# Designing an antibody Fv against a Desulfobacteraceae nucleotidyltransferase

The target was a nucleotidyltransferase from unclassified Desulfobacteraceae, possibly a single domain of it.

Target sequence: MKRFLQKNREKILQLAYKHGASDVRVFDNPNPDHQNQIGFLVNLDQGRTLLDQGGLLMDLQELLNCEVYVFTEKGLKDDYRKRILKQAVVL

Starting Fv, numbered sequentially along each chain: VH: QVQLQESGPGLVKPSETLSLTCTVSGGSISGGNYNWGWIRQPPGKGLEWIGSIHPRGTTIYNPSLKSRVTISVDTSKNQFSLKMNSMTAADTAVYYCAREDEYYDDDDGNEYTGYFAYWGQGTLVTVSS VL: QSALTQPPSVSGAPGQRVAISCTGSSANIGFGMNVHWYQQLPRTAPKLLIYGDNKRPSGVPDRFSGSQSGTSASLVITGLQPEDEADYFCQSLDVRTNTQVFGTGTKVTVL

The two are predicted to dock like this:
Amino acid sequence: MKRFLQKNREKILQLAYKHGASDVRVFDNPNPDHQNQIGFLVNLDQGRTLLDQGGLLMDLQELLNCEVYVFTEKGLKDDYRKRILKQAVVL
Amino acid sequence: QVQLQESGPGLVKPSETLSLTCTVSGGSISGGNYNWGWIRQPPGKGLEWIGSIHPRGTTIYNPSLKSRVTISVDTSKNQFSLKMNSMTAADTAVYYCAREDEYYDDDDGNEYTGYFAYWGQGTLVTVSS
Amino acid sequence: QSALTQPPSVSGAPGQRVAISCTGSSANIGFGMNVHWYQQLPRTAPKLLIYGDNKRPSGVPDRFSGSQSGTSASLVITGLQPEDEADYFCQSLDVRTNTQVFGTGTKVTVL
Repeated sequence: MKRFLQKNREKILQLAYKHGASDVRVFDNPNPDHQNQIGFLVNLDQGRTLLDQGGLLMDLQELLNCEVYVFTEKGLKDDYRKRILKQAVVL
Repeated sequence: QVQLQESGPGLVKPSETLSLTCTVSGGSISGGNYNWGWIRQPPGKGLEWIGSIHPRGTTIYNPSLKSRVTISVDTSKNQFSLKMNSMTAADTAVYYCAREDEYYDDDDGNEYTGYFAYWGQGTLVTVSS
Repeated sequence: QSALTQPPSVSGAPGQRVAISCTGSSANIGFGMNVHWYQQLPRTAPKLLIYGDNKRPSGVPDRFSGSQSGTSASLVITGLQPEDEADYFCQSLDVRTNTQVFGTGTKVTVL
């Protein structure tokens, strides 16, 4: 799963750019009840909304053919923020 | 003070395409960085979100409807529209347009969520031969 | 897709307190997503009642209050009035699909 993230890196970054997202980081298993998931942590440009966050999620699911989560650092709960920031790696 | 009004046909034949328009007044559709949504309610039943659009064109659809739904915006007319293909009797419902405002809470973990601040009065669409 | 679960109906006499539960999952309310509430009077459009779990828009009486804990949220109506007889819906965001999800709806009856 994660190995093909590098294969798709340029496409992932293009999708992020399309939605005004930058500083793309990845983490795995954001929901412990589900397997085979990829989490993305991004910054959204000023003026972007939940629609861009959801649009990026849907585009990444289509590209990667797996369950995807997309969060901003500001949109994470404090306990999730701490854990995700610890494991998230720059794409 | 923002007001929304749905318009379009009240009767659609099975397999045909529904076209609805929401006209926004008392404010600009592109002012204030709001999203704009369509929600439907079958008679006597609950609410189902169809999708939302931002004036710059970004859209998100309910995955169960995505294959047959298109939402579009015309900022020069202060309108946004719903097109839904392949209508069936199960699509009979009151269709609402609404302004979607964003909320996040810096105090409780910064979750972004959308809520529907203003609604149109709704228009009944019946799918029948 | 998945609806938030609400009781189909609740009732109370004028002046009493009623509470409406809204139960989701770890993918929405339990993930910390805020809950919003709508009042739908008979044959009318829904109207925003509570946003951000517990905030009232201008014009909504303070007898309406909201709270959220765990995977559930609650709308409380105190001092129940005859005009409060309506359907009430909760709504939140499902983070797995980034979709807006509504509750199944609760009819409040004033006895």

All structures and binding outcomes here were computed predictions, and none was measured in the laboratory.

## CDR-H2 and the neighbouring loops

The first design combined VH S52F, R56K, E102D and T113S, and it ranked far lower than the starting Fv, which served as the baseline. In CDR-H2, VH Ser52 had rested against target Leu51, while VH Arg56 had hydrogen-bonded to the backbone of target Gly47 and formed a salt bridge with Asp52. In CDR-H3, VH Glu102 had bonded to the backbone of target Leu50, which VH Thr113 only grazed. No reliable complex was predicted for the variant. Lysine lacks arginine's spread of hydrogen-bond donors and aspartate has less reach than glutamate, but no single change could be blamed.

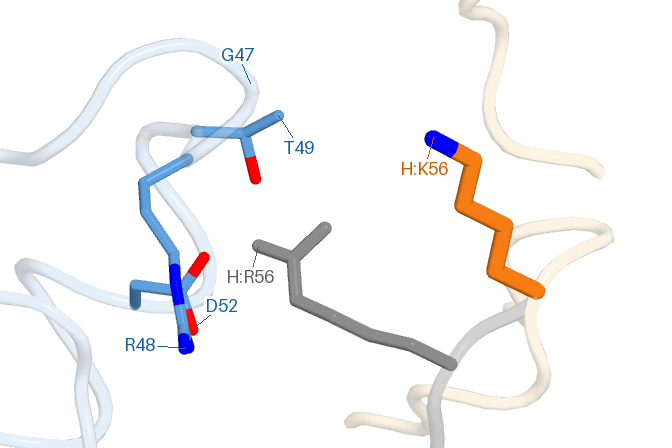
VH R56K is shown near target Gly47, Arg48, Thr49 and Asp52, with the old side chain gray, the new one orange and target residues blue. Each close-up shows one of several predicted models, with close polar atoms joined by dashes; the discussion ignores those that don't recur across predictions.

VH S52F and R56L, together with VL V95I and R96I, were predicted to be severely damaging. In CDR-L3, VL Val95 and Arg96 had both leaned on target Tyr69, and the arginine had paired with target Glu67. Replacing both arginines with hydrocarbon side chains removed the positive partners of target Asp52 and Glu67, which may explain why no dependable binding position emerged.

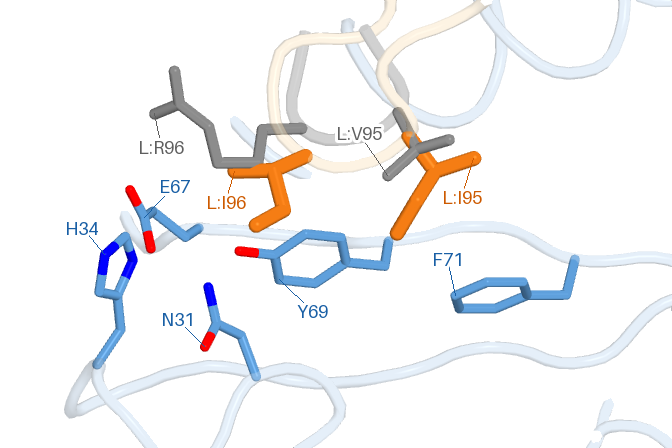
VL R96I and V95I are shown with target Asn31, His34, Glu67, Tyr69 and Phe71.

## CDR-H3 and the residues around the site's edge

A design carrying VH Y61A, G109F and G114I with VL T97Y was predicted to bind far worse. VH Tyr61 had made no lasting target contact. In CDR-H3, VH Gly109 had brushed target Lys74 to Leu76 and Arg81, and VH Gly114 had brushed Leu50, while VL Thr97 lay at the fringe of target Leu57 and Met58. Such light contacts did not explain the loss of a credible complex, although bulky replacements for glycine could have disturbed the loop's shape.

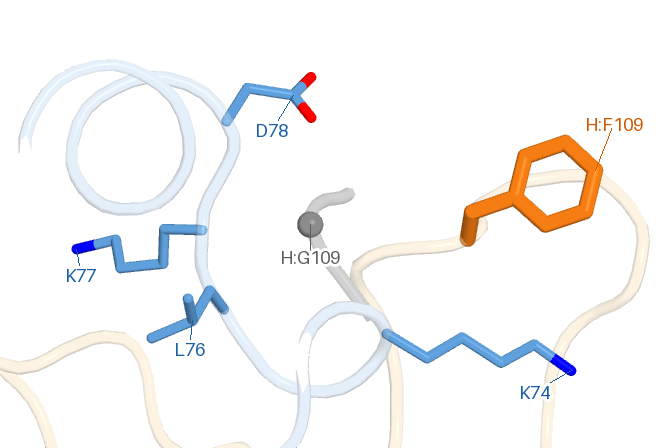
VH G109F, laid onto the earlier design's pose, is shown beside target Lys74, Leu76, Lys77 and Asp78.

With VH S52N, R56E and G109Y, the design was far inferior by the score, and its placement on the target was uncertain. Glutamate at VH 56 would have put a negative charge where arginine had paired with target Asp52. That reversal was a plausible cause, though the changes beside target Leu51 and Lys74 may also have contributed.

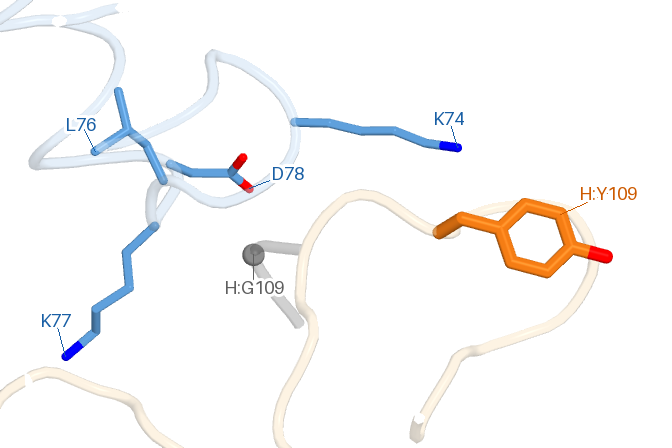
VH G109Y, laid onto the earlier design's pose, is shown with target Lys74, Leu76, Lys77 and Asp78.

VH T58R, E100D and G109V plus VL T97A were expected to reduce affinity sharply. Of the original residues, only VH Thr58 in CDR-H2 had made substantial contact, against target Leu51. A long, charged arginine may have suited that nonpolar neighbour poorly, but there was no trustworthy model of the complex in which to check.

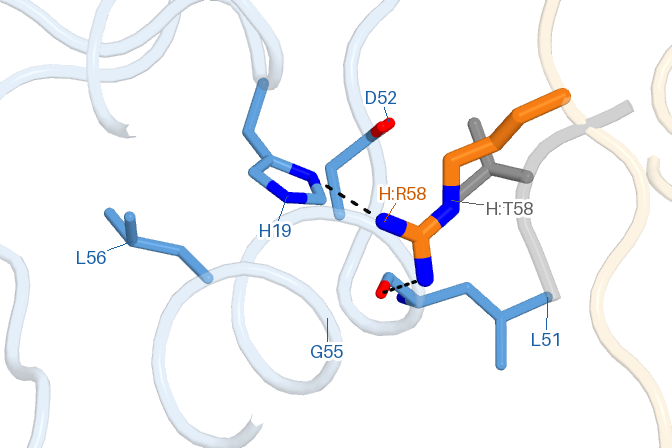
VH T58R is shown among target His19, Leu51, Asp52, Gly55 and Leu56.

## CDR-L3 and the target helix around Gly54

The combination of VH G109D with VL R96H and N98F was predicted to be advantageous, and it became the baseline. VL Asn98 had bonded to the backbone of target Leu50 and touched Gly54. Phenylalanine gave up that bond but spread across target Leu50, Gln53, Gly54 and Leu57. Because glycine has no side chain, it can leave a hollow on a helix that accommodates a ring.

VL His96 traded the salt bridge for hydrogen bonds to target Glu67 and Tyr69 and also contacted His34, whereas VH Asp109 only skimmed target Lys74. The broader CDR-L3 contacts offered a likely explanation, although the changes were not tested separately.

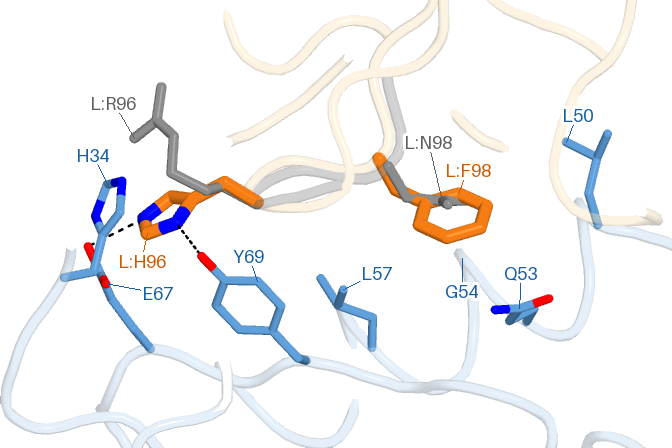
VL R96H and N98F are shown with target His34, Leu50, Gln53, Gly54, Leu57, Glu67 and Tyr69.

Next came VH I60F and D108H with VL F31P and F98L, which ranked far lower. VH Ile60 had covered target Leu51, Gly54 and Met58, on the same helix as VL Phe98. VL Phe31, in CDR-L1, had lain against target Phe71 and Tyr80, and VH Asp108 had hardly met Lys74. Reshaping several hydrophobic contacts at once may have spoiled the fit, as the variant had no convincing docked arrangement.

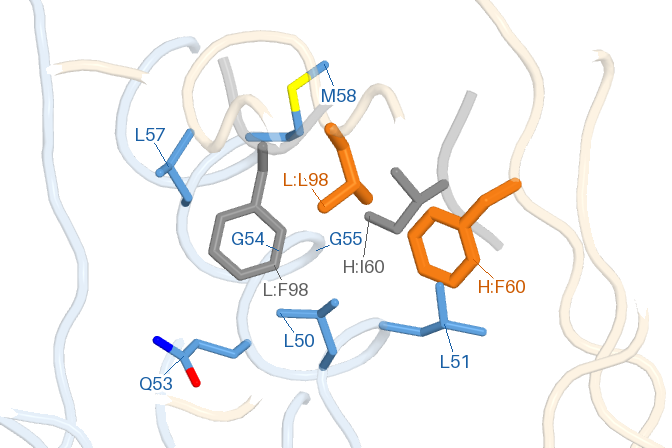
VL F98L and VH I60F are shown along target Leu50, Leu51, Gln53, Gly54, Gly55, Leu57 and Met58.

## CDR-L1 and the surroundings of target Leu51

VL A27R alone was predicted to be tolerated, leaving the ranking about level. The CDR-L1 alanine had just reached target Asn31, and arginine added only a glancing contact with His34. The longer side chain found no firm partner, and the change was not kept.

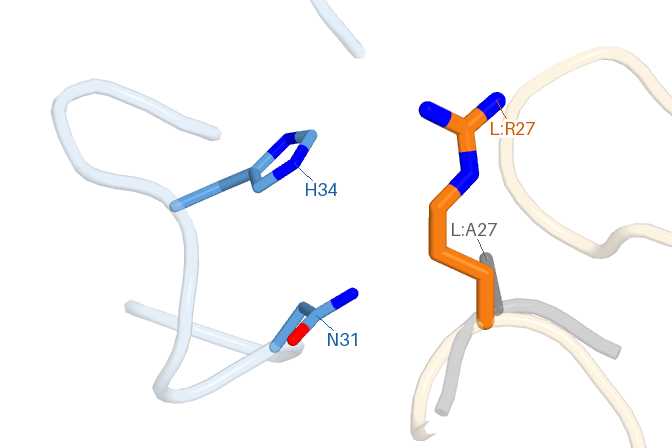
VL A27R is shown near target Asn31 and His34.

On its own, VH S52L was predicted to bind worse. Leucine still touched target Leu51, as serine had, but contacts disappeared elsewhere: VH Thr58 with target Asp52, VL Phe31 with Tyr80, and the packing of VL His96 against Glu67. The extra bulk may have nudged the whole Fv out of place. A small residue seemed preferable here, consistent with the earlier designs carrying phenylalanine or asparagine.

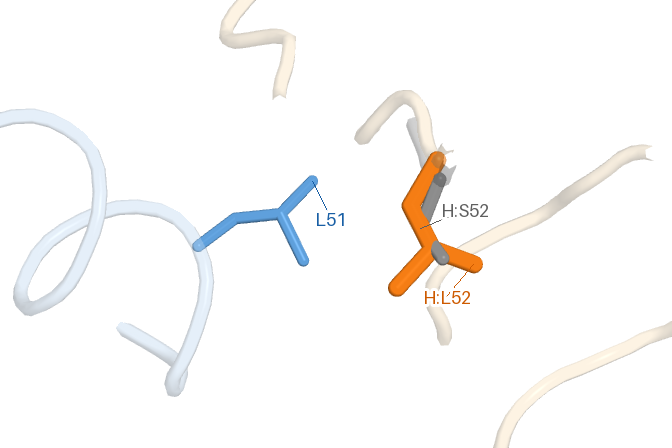
VH S52L is shown beside target Leu51.

The neighbouring change, VH I53V, made little difference by the score and was not adopted. Isoleucine and valine both lay at the margin of target Leu51, so trimming a methyl group left the contact essentially as it was.

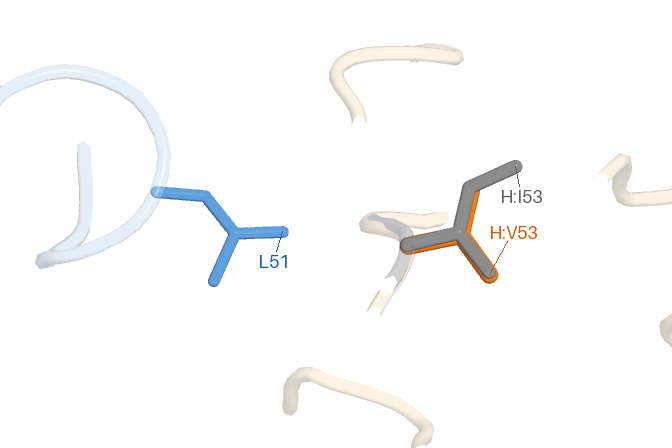
VH I53V is shown with target Leu51.

VH I53L and H54R with VL G32R were expected to reduce affinity, despite forming new contacts. VH Leu53 stayed peripheral, VH Arg54 settled against target Thr49, and VL Arg32 in CDR-L1 reached target Lys77 and formed a salt bridge with Asp79. Hydrogen bonds also appeared from VH Thr58 to target Asp52 and from VL Ser26 to Asn31. However, in CDR-H1, VH Asn33 lost its hold on target Gly47 and VH Asn35 lost its hydrogen bond to Thr49. Those losses may have outweighed the gains.

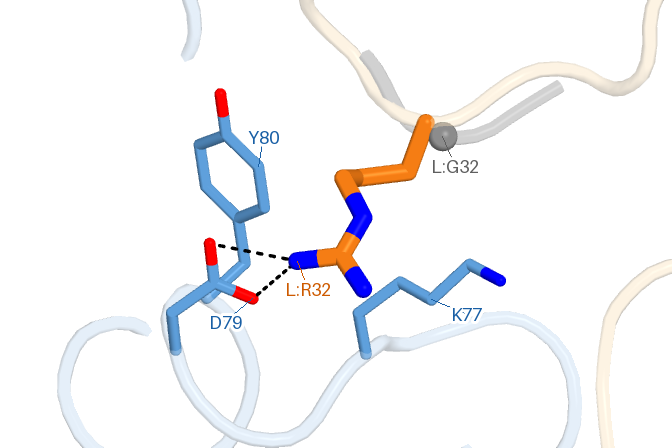
VL G32R is shown with target Lys77, Asp79 and Tyr80.

## CDR-H3 between target Leu50 and Lys77

A design with VH I53Y and E102Q and VL G32K ranked far below the baseline, with no reliable complex. VH Ile53 and VL Gly32 had been marginal, but VH Glu102 had lain against target Thr49 and Leu50 and bonded to the Leu50 backbone. A charged carboxylate generally accepts a backbone hydrogen bond more strongly than a neutral amide does. Both designs that replaced this glutamate fared badly, although each carried other changes.

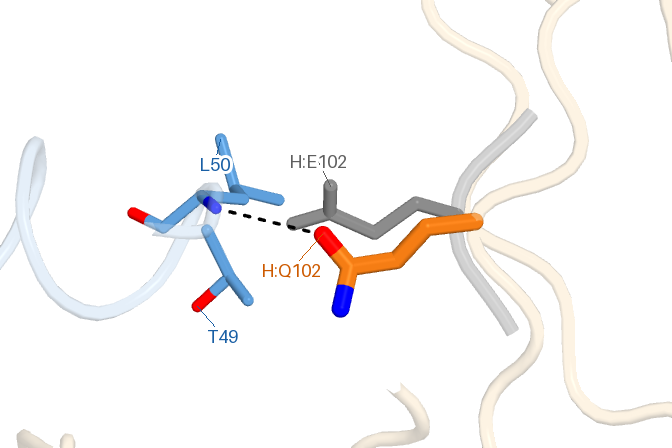
VH E102Q is shown beside target Thr49 and Leu50.

The single change VH N110H was predicted to bind far better and was carried into a new baseline. Asparagine at this CDR-H3 position had made no consistent target contact. Histidine hydrogen-bonded to the backbone of target Lys74 and Leu76 and nestled against Gly75, Leu76 and Lys77. Its ring offers both polar nitrogens and a flat packing surface, which appeared to suit this exposed backbone.

The surrounding loop engaged too: VH Glu111 gained packing and a backbone-to-backbone bond with target Lys74, and VH Thr113 met Leu50. VH Thr58 and Glu102 lost packing against target Asp52 and Leu50, respectively, but the large gain belonged to this one change.

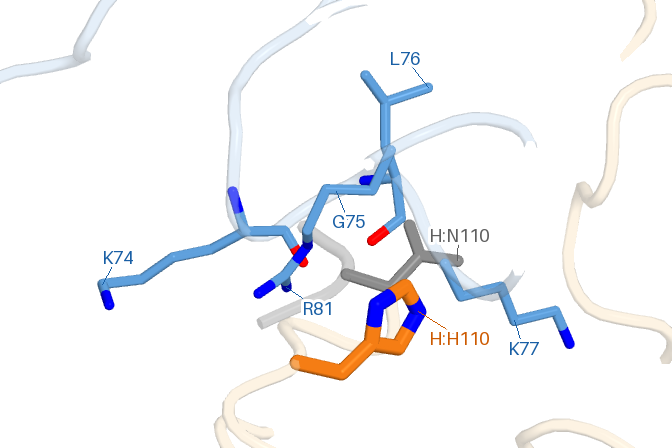
VH N110H is shown with target Lys74, Gly75, Leu76, Lys77 and Arg81, with the earlier binder laid onto this design's pose.

## The light-chain loops and adjoining VH contacts

VH G114A with VL F31G, G32L and F98H was predicted to be strongly damaging. VH Ala114 remained marginal. VL Gly31 gave up the ring's contacts with target Pro30, Tyr69 and Phe71, although VL Leu32 now reached Phe71 and Tyr80. VL His98 bonded to the backbone of target Leu50 but no longer covered Leu50 or Leu57. In CDR-H3, VH Asp109 lost the salt bridge and backbone bond it had acquired with target Arg81, and VH Glu111 lost its backbone bond to Lys74. Some new VH packing apparently could not offset these losses.

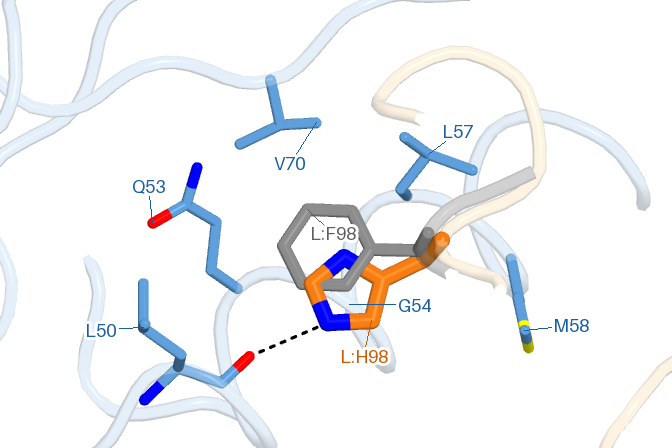
VL F98H is shown with target Leu50, Gln53, Gly54, Leu57, Met58 and Val70.

VH E111Y was predicted to be neutral, and the baseline stayed as it was. Tyrosine kept both the packing and the backbone-to-backbone bond with target Lys74, while VL Phe98 slipped away from target Leu57. A bond made by the main chain can survive a very different side chain, which probably explained the tolerance.

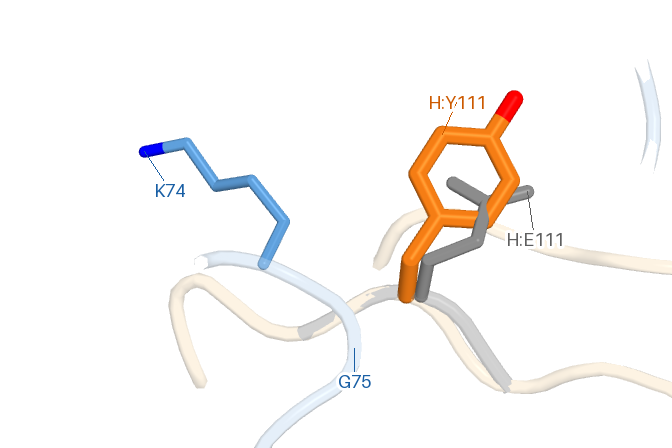
VH E111Y is shown next to target Lys74 and Gly75.

VH I60L with VL F31V, H96K and Q100L was expected to enhance affinity, and this design became the baseline. VL Lys96 replaced histidine's hydrogen bond to target Glu67 with a salt bridge and lay against His34. VL Val31 contacted target Phe71 and Tyr80 rather than Pro30, Tyr69 and Phe71, and VL Gly30 lost a backbone bond to Tyr80. VH Leu60 kept target Leu51 and Gly54 but released Met58, while VL 100 stayed at the edge of Leu50. The restored charge pair may have helped, but the contacts did not single out a cause.

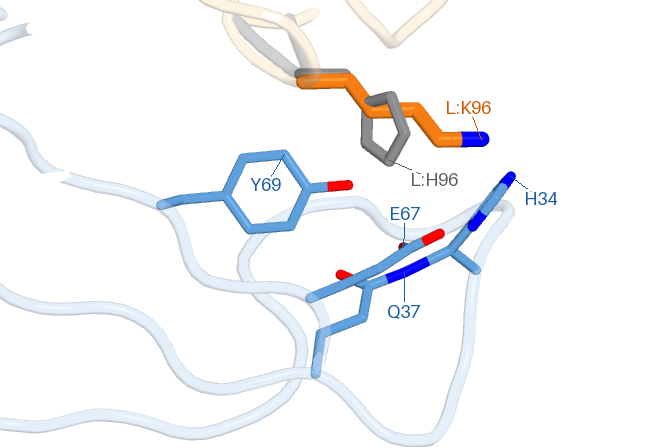
VL H96K is shown with target His34, Gln37, Glu67 and Tyr69.

## The interface as a whole

That last design was the best overall and ranked far higher than the start, with a confidently predicted interface. It carried VH I60L, G109D and N110H, and VL F31V, R96K, N98F and Q100L.

Final Fv: VH: QVQLQESGPGLVKPSETLSLTCTVSGGSISGGNYNWGWIRQPPGKGLEWIGSIHPRGTTLYNPSLKSRVTISVDTSKNQFSLKMNSMTAADTAVYYCAREDEYYDDDDDHEYTGYFAYWGQGTLVTVSS VL: QSALTQPPSVSGAPGQRVAISCTGSSANIGVGMNVHWYQQLPRTAPKLLIYGDNKRPSGVPDRFSGSQSGTSASLVITGLQPEDEADYFCQSLDVKTFTLVFGTGTKVTVL

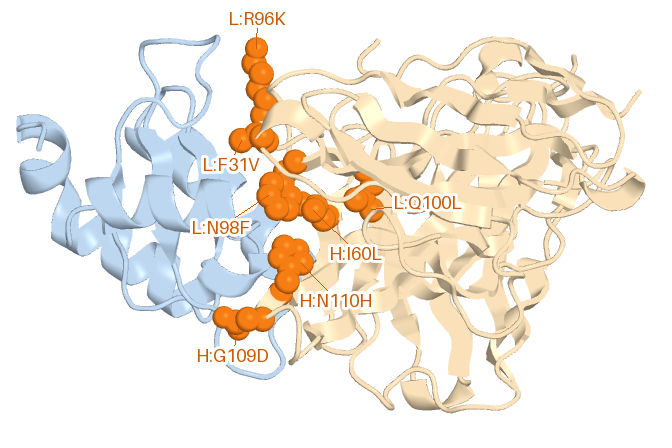
The final complex is shown with the target pale blue, the binder pale orange and side chains that differ from the start as orange spheres.

The predictions favored a binder that combined hydrophobic packing on the target's Leu50 to Leu57 helix with polar contacts around it. VL Phe98 and an aliphatic residue at VH 60 covered the helix, with Ser52 and Thr58 of VH beside target Leu51. VH Asn35, Arg56 and Glu102 supplied bonds to target Thr49, Gly47 and Asp52, and the Leu50 backbone, respectively.

The clearest individual preference was histidine at VH 110, against the backbone of target Lys74 to Lys77, with VH Asp109 pairing with Lys74 and Arg81. On the light chain, the favored designs placed a hydrophobic side chain at VL 31 against target Phe71 and Tyr80, and a positive or hydrogen-bonding one at VL 96 facing Glu67.

The predictions argued most directly against added bulk at VH 52. Less certainly, because the changes came in groups, they disfavored replacing VH Arg56, VH Glu102 or VL Phe98, putting hydrophobic residues at VH 109, and gaining peripheral salt bridges at the expense of the CDR-H1 hydrogen bonds.